# A nanobody interface on an Arsenophonus SPOR domain protein

The target is a SPOR domain-containing protein from Arsenophonus, possibly represented here by a single domain. The site comprises a helical face, the loop that follows it and the start of a strand. All structures and binding outcomes described here are computational estimates, and none has been measured.

Target sequence: MVSQNNPANPSSMKSASVATERYFVQIGALSDQAKAAAWQQAVSKKLNTPGRIQPFNNIYRVQLGPFQNAKIAEQIQNKILIELNQSSIIINTK

Starting nanobody: DVQLQESGGGLVQAGGSLRLSCAASGSLSSFYEVGWWRQAPGKEREFVARIKKSGSTLLADSVKGRFTISIDSAENTLALQMNRLKPEDTAVYYCFAFDGVQYWGQGTQVTVSS

Backbone model:
């Protein structure tokens, strides 16, 4: 998948695929979009890791990733628990 | 709804041991993870230990080598064995379970005197 929540220019986006990234660490979900975004950004900054908000049924899932494999996702999950006292689940999009 | 009840807290001298237990009204094996958190006076609640459905365990760095987490599936209880206790381990200890939502027990006081 190219980085596509936006309309893509197919010609300029035909680069080496990053389709192997399949894991996310979900730390929660909130109904308030702004609070969800602030939370995701704070955790991503503290852990120096990418993240996203995934909308689902009028809630906003707060996620870290993508990660290439389950072992990397688990390392991040463990770091979140130890450093931020935050439970999470690992999402495999496959 | 899930109910969690801790027991086994108390007063112990530094260097001593305690074993905490947590009984659950639902099957502990149905959660993604179960574990222990603690809160000392004037501090935020902090992670102590958890065990995943897979059996994988994680302990906070401050308790590694001293605490052990386990599940007795036959008794449906979660345990925390605490050895070589230090005064800084003094806190209310909470059992938690997580299935996408966190469930908390009422807590049990552990006090470690010097």
């Amino acid at each position: 998948m190219v980085s596509q929540n936006n309309p893509a220019n197919p010609s300029s986006m035909k680069s080496a695929s990053v389709a192997t990234e399949r894991y996310f660490v979900q730390i929660g979900a909130l109904s308030d979009q702004a609070k969800a975004a602030a939370w995701q950004q704070a955790v991503s900054k503290k852990l120096n890791t990418p993240g996203r908000i995934q909308p689902f049924n009028n809630i906003y899932r707060v996620q870290l990733g993508p990660f290439q494999n389950a072992k990397i996702a688990e390392q991040i999950q463990n770091k979140i628990l130890i450093e931020l006292n935050q439970s999470s689940i690992i999402i495999n999009t496959k | 709804d899930v109910q969690l009840q801790e027991s086994g807290g108390g007063l112990v001298q530094a260097g001593g041991s305690l074993r905490l237990s947590c009984a659950a009204s639902g099957s502990l094996s149905s959660f993604y993870e179960v574990g222990w958190w603690r809160q000392a006076p004037g501090k935020e609640r902090e992670f102590v230990a958890r065990i995943k459905k897979s059996g994988s365990t994680l302990l906070a760095d401050s308790v590694k080598g001293r605490f052990t987490i386990s599940i007795d599936s036959a008794e449906n209880t979660l345990a925390l064995q605490m050895n070589r206790l230090k005064p800084e381990d003094t806190a209310v200890y909470y059992c938690f379970a997580f299935d996408g939502v966190q469930y908390w027990g009422q807590g049990t006081q552990v006090t470690v005197s010097s």

Residues are numbered sequentially along each chain, without an antibody numbering scheme. The target's helix presents Glu74, Gln77, Asn78, Leu81 and Ile82, its loop Asn85, Gln86, Ser87 and Ser88, and its strand Ile89 and Ile90. All mutations are in the binder. Each design is made from and compared with the reference, the best design so far, which is initially the starting nanobody.

## The helical face and its surroundings

L58V shortens the binder's CDR2 residue Leu58, which packs against target Asn78 and Ile82. The swap is predicted to leave a weaker binder. No reliable pose emerges, so new contacts cannot be assigned, but valine may be too short to cover the helix as leucine does.

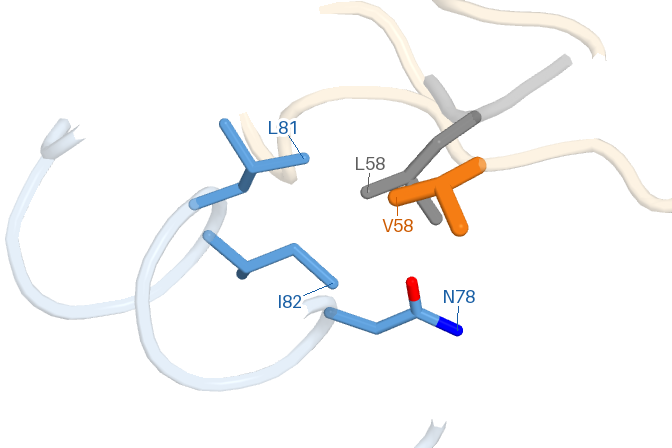
L58V beside target Asn78, Leu81 and Ile82, with the old side chain gray, the new one orange and target residues blue. Only one of the repeated predictions is pictured each time, with dashes for its possible hydrogen bonds; the text counts only contacts that most of the models share.

The next design combines K52Y and S56E in CDR2 with F96T and F98A in CDR3. Lys52 forms a salt bridge with target Glu74 and a hydrogen bond to Gln77, while Ser56 has no steady partner. Phe96 grazes Ser87, and Phe98 rests on Ser87, Ser88 and Ile89. Together the mutations seem to hurt predicted binding badly, and the pose is uncertain. Removing a positive charge and adding a negative one near Glu74 is one plausible cause.

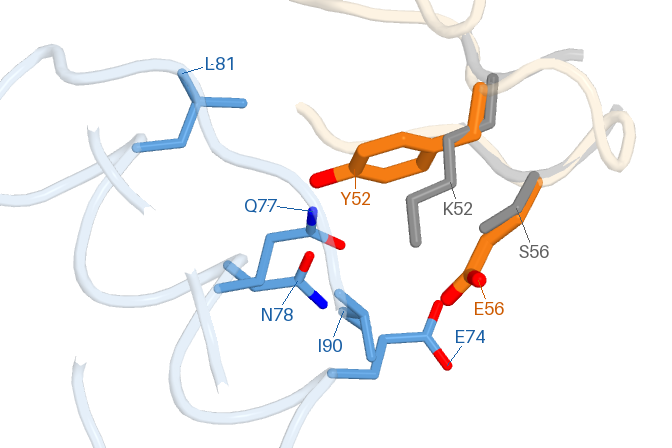
K52Y and S56E, overlaid on the earlier pose, near target Glu74, Gln77 and Asn78.

Y32S, K52R, L58F and F96W alter CDR1's Tyr32, which packs on target Ile89, along with the helix-facing Lys52 and Leu58 and the loop-facing Phe96. Modelled engagement fades sharply, leaving no dependable pose. Arginine retains the charge at position 52, so preserving that charge is evidently not enough in this combination.

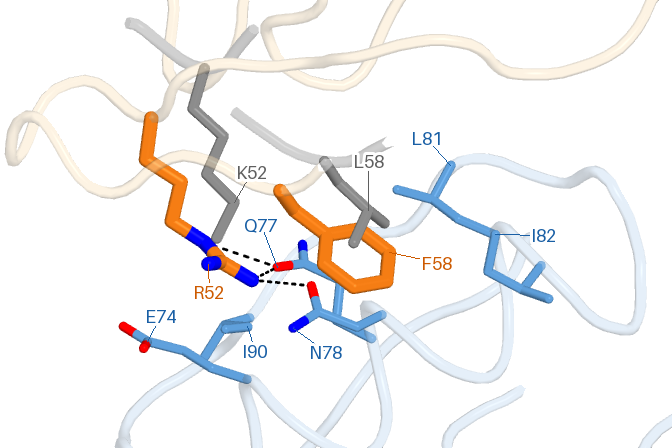
K52R and L58F near target Glu74, Gln77, Asn78 and Ile82.

Y32V, R50E, F98L and Q102L replace Tyr32 and Phe98, both on target Ile89, together with CDR2's Arg50, which hydrogen-bonds to Asn78 and packs on Leu81, and CDR3's Gln102, which brushes Ser87. Predicted binding is much weaker. The complex is unresolved, and charge reversal near the acidic Glu74 is only one possible explanation.

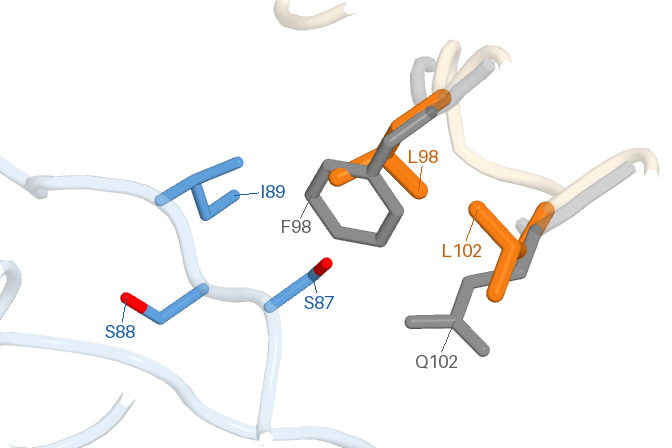
F98L and Q102L, overlaid on the earlier pose, beside target Ser87, Ser88 and Ile89.

## CDR1, the strand and neighboring contacts

F31L changes CDR1's Phe31, which makes no steady target contact. The swap is expected to give a stronger binder, and this design becomes the reference. Leu31 also lacks a partner, but neighboring Tyr32 gains hydrogen bonds to target Gln77 and the Ile90 backbone. Ser56 gains one to Glu74, while Arg50 stops packing on Leu81. The benefit appears indirect, perhaps because the smaller residue lets CDR1 settle differently.

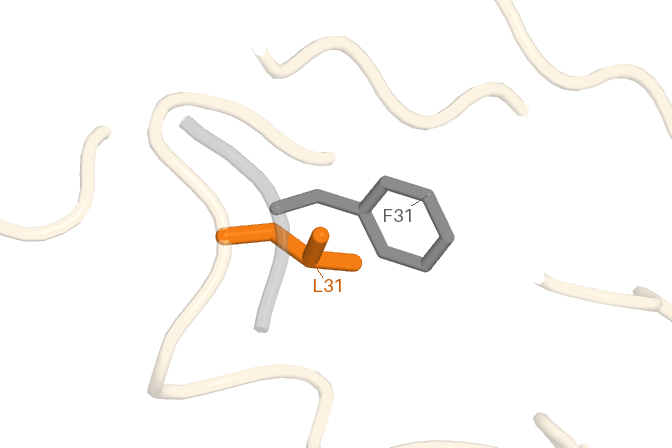
F31L, with no target residue close enough to be drawn.

L31F, K52L, K53R and T57I restore Phe31, replace the Lys52 that binds target Glu74 and Gln77, and alter CDR2's Lys53 and Thr57. Only Lys52 has steady contacts beforehand. The set seems to damage computed binding severely, and no pose is trustworthy. Undoing F31L probably contributes, and leucine cannot reproduce lysine's polar bonds.

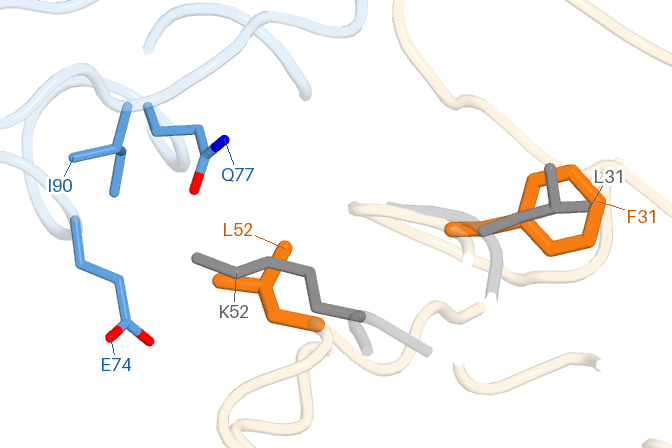
K52L and L31F, with target Glu74, Gln77 and Ile90.

Y32R, L58V, L59Y and F98A span the site. Tyr32 contacts target Gln77, Ile89 and Ile90, Leu58 covers Asn78, Leu81 and Ile82, its CDR2 neighbor Leu59 skims Ile82, and Phe98 packs on Ser88 and Ile89. Predicted engagement fades. Arg32 and Ala98 have no steady contacts, Val58 misses Leu81, and Tyr59 remains peripheral. Framework Phe47 loses Ile82, and the Glu74 salt bridge passes from Lys52 to Arg50. Thinner packing on both helix and strand could explain the decline.

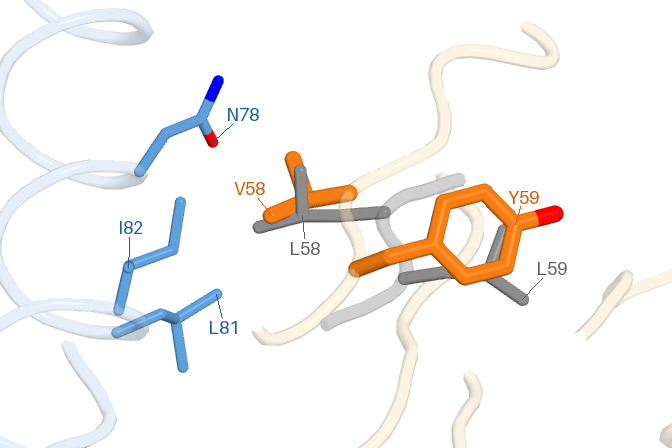
L58V and L59Y beside target Asn78, Leu81 and Ile82.

Y32Q alone replaces the tyrosine that packs on target Ile89 and hydrogen-bonds to Gln77 and the Ile90 backbone. Modelled binding is weaker. Gln32 finds no steady partner in this setting, and a new salt bridge from Arg50 to Glu74 apparently fails to compensate.

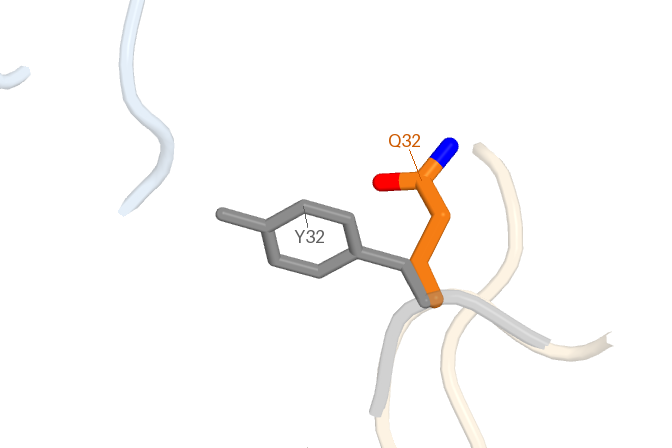
Y32Q, with the old binder overlaid on the new pose and no target residue close enough to be drawn.

R50H, K52F, F96T and F98L remove the Arg50 bond to target Asn78, the Lys52 bonds to Glu74 and Gln77, and the phenylalanines lying on Ser87, Ser88 and Ile89. They are predicted to leave a far weaker binder, whose placement is uncertain. Losing positive charge at the helix may matter, although the CDR3 mutations cannot be separated from it.

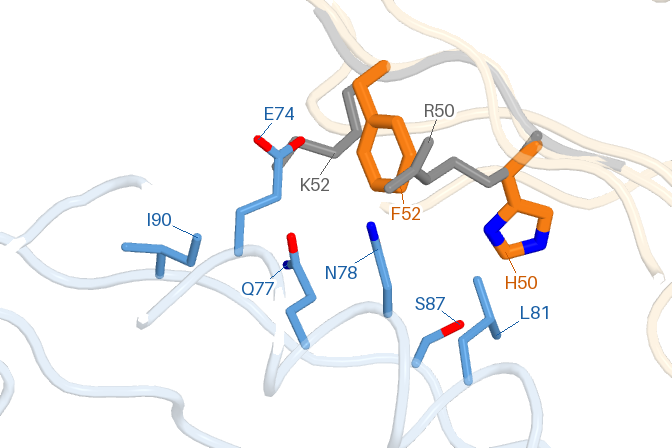
K52F and R50H, overlaid on the earlier pose, near target Glu74, Gln77, Asn78 and Leu81.

K53R alone exchanges a lysine with no steady target contact for another basic residue. It seems about neutral for predicted binding, and the reference stays. Arg53 is equally unengaged, consistent with a conservative change outside the interface.

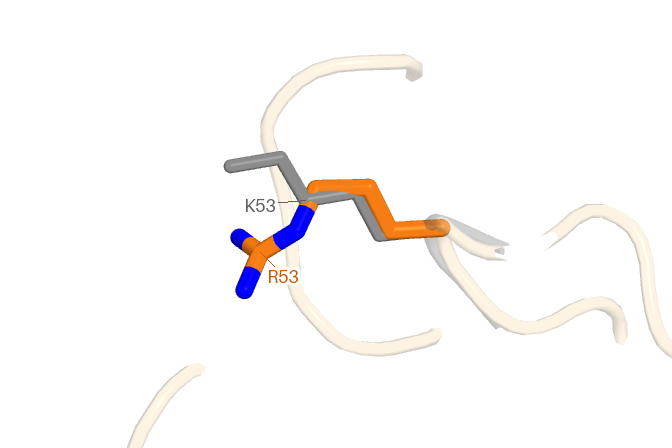
K53R, with no target residue near enough to appear.

Y32M places a flexible, nonpolar side chain where Tyr32 meets target Gln77, Ile89 and Ile90. Computed engagement falls steeply, with no credible pose. Methionine could in principle pack on isoleucine, but it lacks a good hydrogen-bonding group, which may be important here.

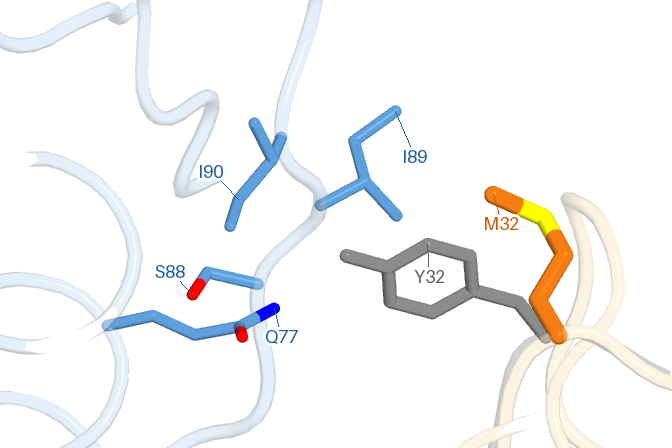
Y32M beside target Gln77, Ser88, Ile89 and Ile90.

## CDR3 and the loop-to-strand junction

F98H replaces the phenyl ring on target Ser88 and Ile89 with a smaller, polar ring. Predicted binding is much stronger, and the new reference carries F31L and F98H. His98 touches Ser87, Ser88 and Ile89 only lightly, so the contacts do not explain the gain. Histidine may simply suit this serine-rich surface better.

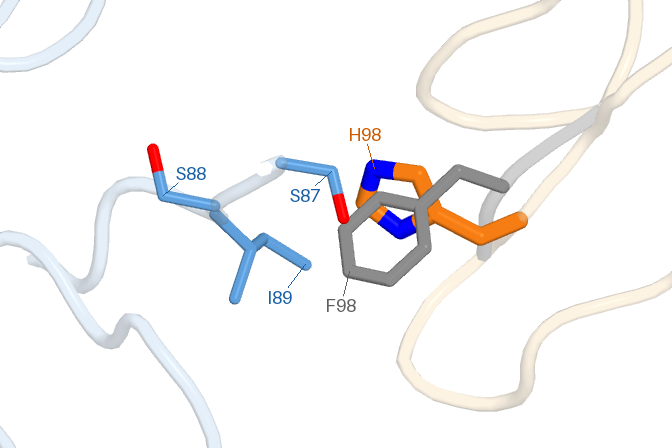
F98H beside target Ser87, Ser88 and Ile89.

E33L, L59W, H98K and Q102S follow. CDR1's Glu33 lightly contacts target Leu81, Ser87 and Ser88, Leu59 skims Ile82, His98 grazes the junction, and Gln102 hydrogen-bonds to Ser87. The swaps are expected to leave a much weaker binder. No pose is reliable, but losing the histidine and shortening the Ser87 partner are both plausible costs.

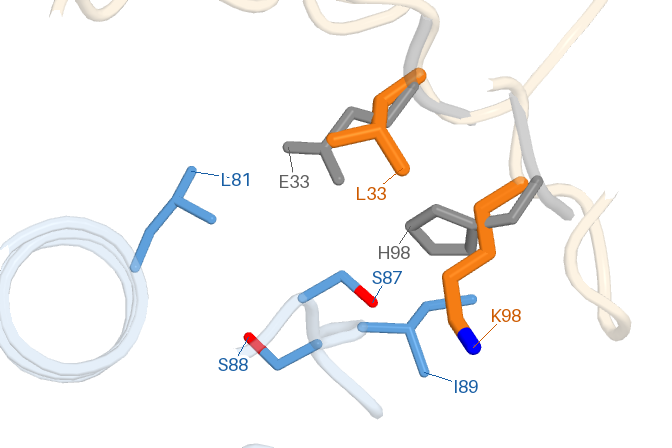
H98K and E33L, overlaid on the earlier pose, near target Leu81, Ser87, Ser88 and Ile89.

Y32Q is now tested in the His98 background, where Tyr32 still contacts target Gln77, Ile89 and Ile90. It seems to hurt modelled binding greatly, and the pose becomes uncertain. As a lone mutation, glutamine again appears unable to stand in for tyrosine.

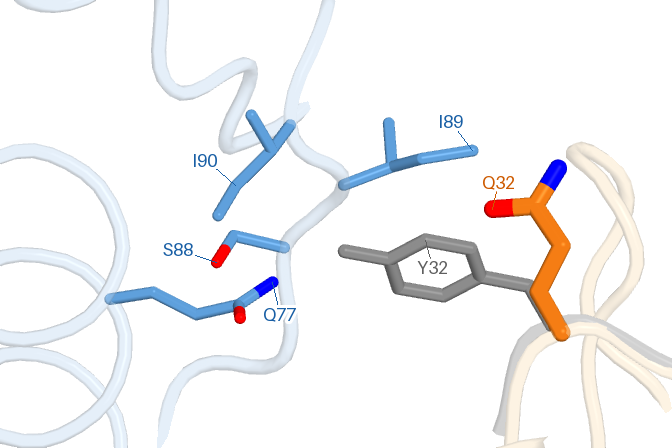
Y32Q, overlaid on the earlier pose, beside target Gln77, Ile89 and Ile90.

The next design joins Y32Q to K53R, L59F and Q102K. Tyr32 holds those same contacts, Lys53 has no steady partner, Leu59 skims target Ile82, and Gln102 bonds to Ser87. Predicted engagement intensifies, and all four mutations enter the reference. Gln32 now packs on Ile89 and Ile90 and hydrogen-bonds to the Ile90 backbone. Lys102 keeps the Ser87 bond, Phe59 remains peripheral and Arg53 stays unengaged.

Elsewhere, binder Glu33 gains a hydrogen bond to target Gln77, framework Glu44 gains one to Asn85, and Trp37 packs on Ser87, while Lys52 loses its Glu74 salt bridge. Glutamine's value at position 32 thus seems to depend on its companions, and no single mutation can be credited.

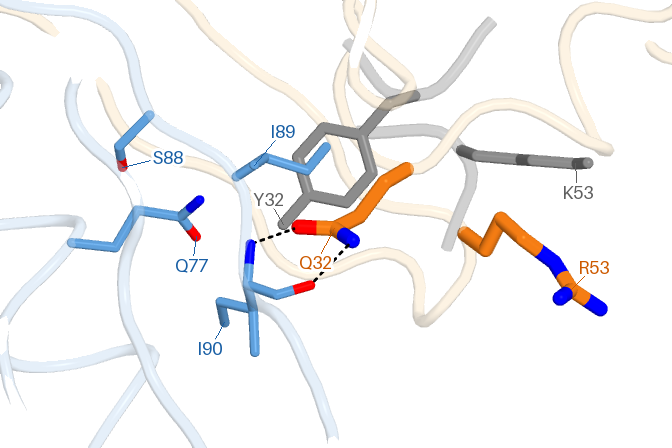
Y32Q and K53R, with target Gln77, Ser88, Ile89 and Ile90.

## CDR2 and the polar residues of the helix

R50Q neutralizes Arg50, which in this reference forms a salt bridge with target Glu74 and a hydrogen bond to Asn78. Computed binding is much weaker. Gln50 only packs on Leu81, while Ser56 loses its Glu74 bond and Trp37 its packing on Gln86. Polarity without arginine's charge and reach appears insufficient.

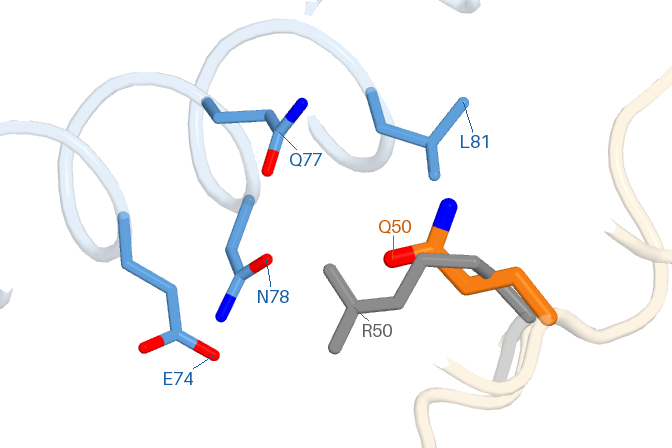
R50Q near target Glu74, Gln77, Asn78 and Leu81.

Q32Y, K52Q, H98W and K102Q replace Gln32 on the target's strand, Lys52 against Glu74 and Gln77, His98 on Ser88 and Ile89, and Lys102 at Ser87. The prediction is a far weaker binder without a dependable pose. Tyr32 and Gln102 served in earlier references, so suspicion falls on the neutral Gln52 and bulky Trp98, though neither is isolated.

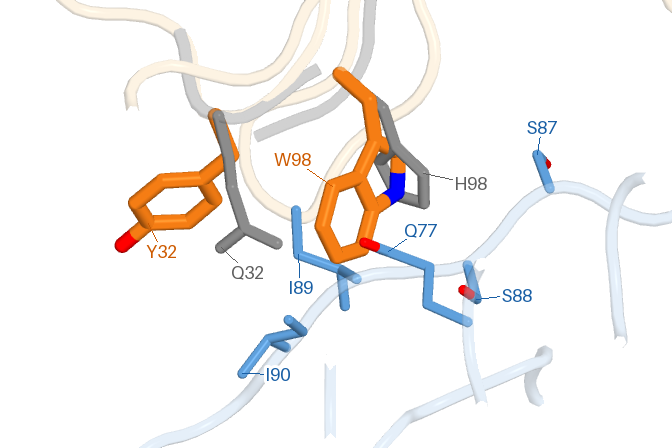
H98W and Q32Y, overlaid on the earlier pose, near target Ser87, Ser88, Ile89 and Ile90.

R50F puts an aromatic ring in place of the arginine bonded to target Glu74 and Asn78. It seems to hurt predicted binding severely. Phe50 packs on Leu81, and binder Lys52 and Ser54 gain hydrogen bonds to Asn78 and Glu74 respectively, but Glu33 loses Gln77 and Trp37 loses its packing on Ser87. As with glutamine, contact with Leu81 seems a poor substitute for the salt bridge.

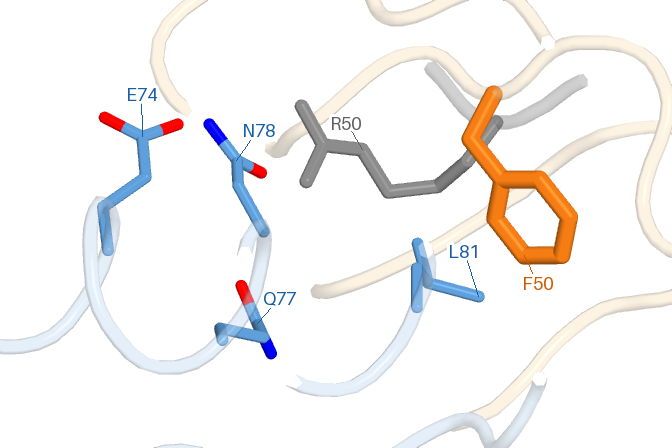
R50F near target Glu74, Gln77, Asn78 and Leu81.

E33S, S56Y, L58V and F59V all face the helix. Glu33 bonds to target Gln77, Ser56 bonds to Glu74, Leu58 covers Asn78, Leu81 and Ile82, and Phe59 grazes Ile82. Modelled engagement fades markedly. Ser33 has no steady contact, Tyr56 bonds to Asn78 instead, Val58 retains only Ile82, and Val59 stays peripheral. His98 gains packing on Ser87, but Arg50 loses its salt bridge. Erosion of both polar bonds and packing along the helix probably accounts for the result.

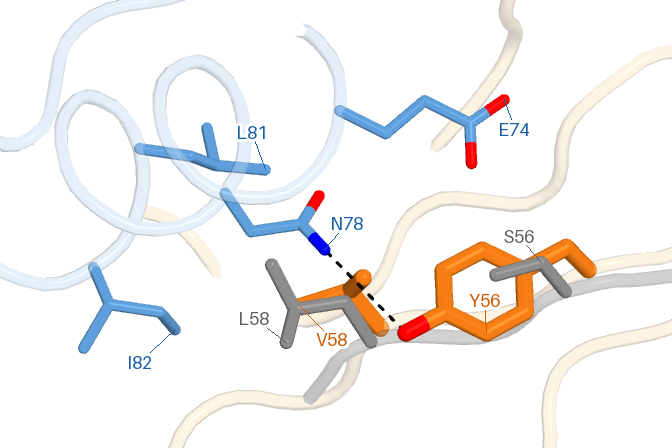
L58V and S56Y beside target Glu74, Asn78, Leu81 and Ile82.

## What the target asks of a binder

The best design overall carries F31L, Y32Q, K53R, L59F, F98H and Q102K. Its interface is modelled with confidence, and its predicted binding is far stronger than that of the starting nanobody.

Final nanobody: DVQLQESGGGLVQAGGSLRLSCAASGSLSSLQEVGWWRQAPGKEREFVARIKRSGSTLFADSVKGRFTISIDSAENTLALQMNRLKPEDTAVYYCFAHDGVKYWGQGTQVTVSS

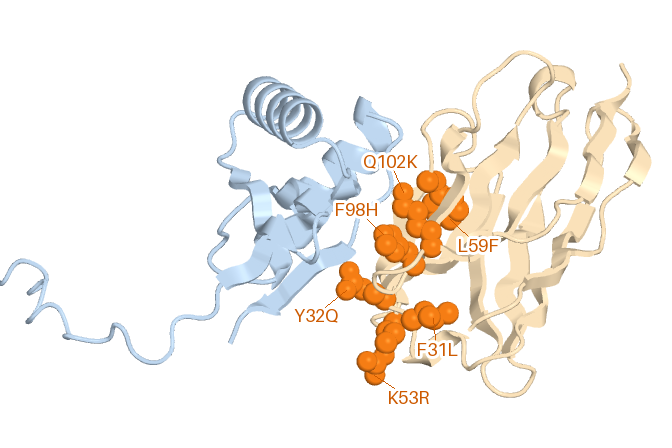
The whole final complex, with the target pale blue, the binder pale orange and side chains that differ from the start as orange spheres.

At the helix, the predictions favor arginine at binder position 50, pairing with target Glu74 and Asn78, supported by the polar Glu33, Lys52 and Ser56. Leu58 and framework Phe47 cover the hydrophobic Leu81 and Ile82. At the loop, Trp37, Glu44 and the backbones of Arg45 and Phe47 surround target Asn85, although these framework positions are untested. Phe96 and a hydrogen-bonding residue at 102 meet Ser87.

Toward the strand, the predictions favor histidine over phenylalanine at 98 and leucine over phenylalanine at 31. Position 32 appears to need a side chain that both packs on Ile89 and bonds to the Ile90 backbone, either tyrosine or, with its accompanying mutations, glutamine. Position 53 accepts lysine or arginine. The predictions disfavor neutralizing Arg50, shortening Leu58 to valine, and placing methionine or an unaccompanied glutamine at 32. Replacing Lys52 also warrants caution, although that evidence comes only from combined mutations.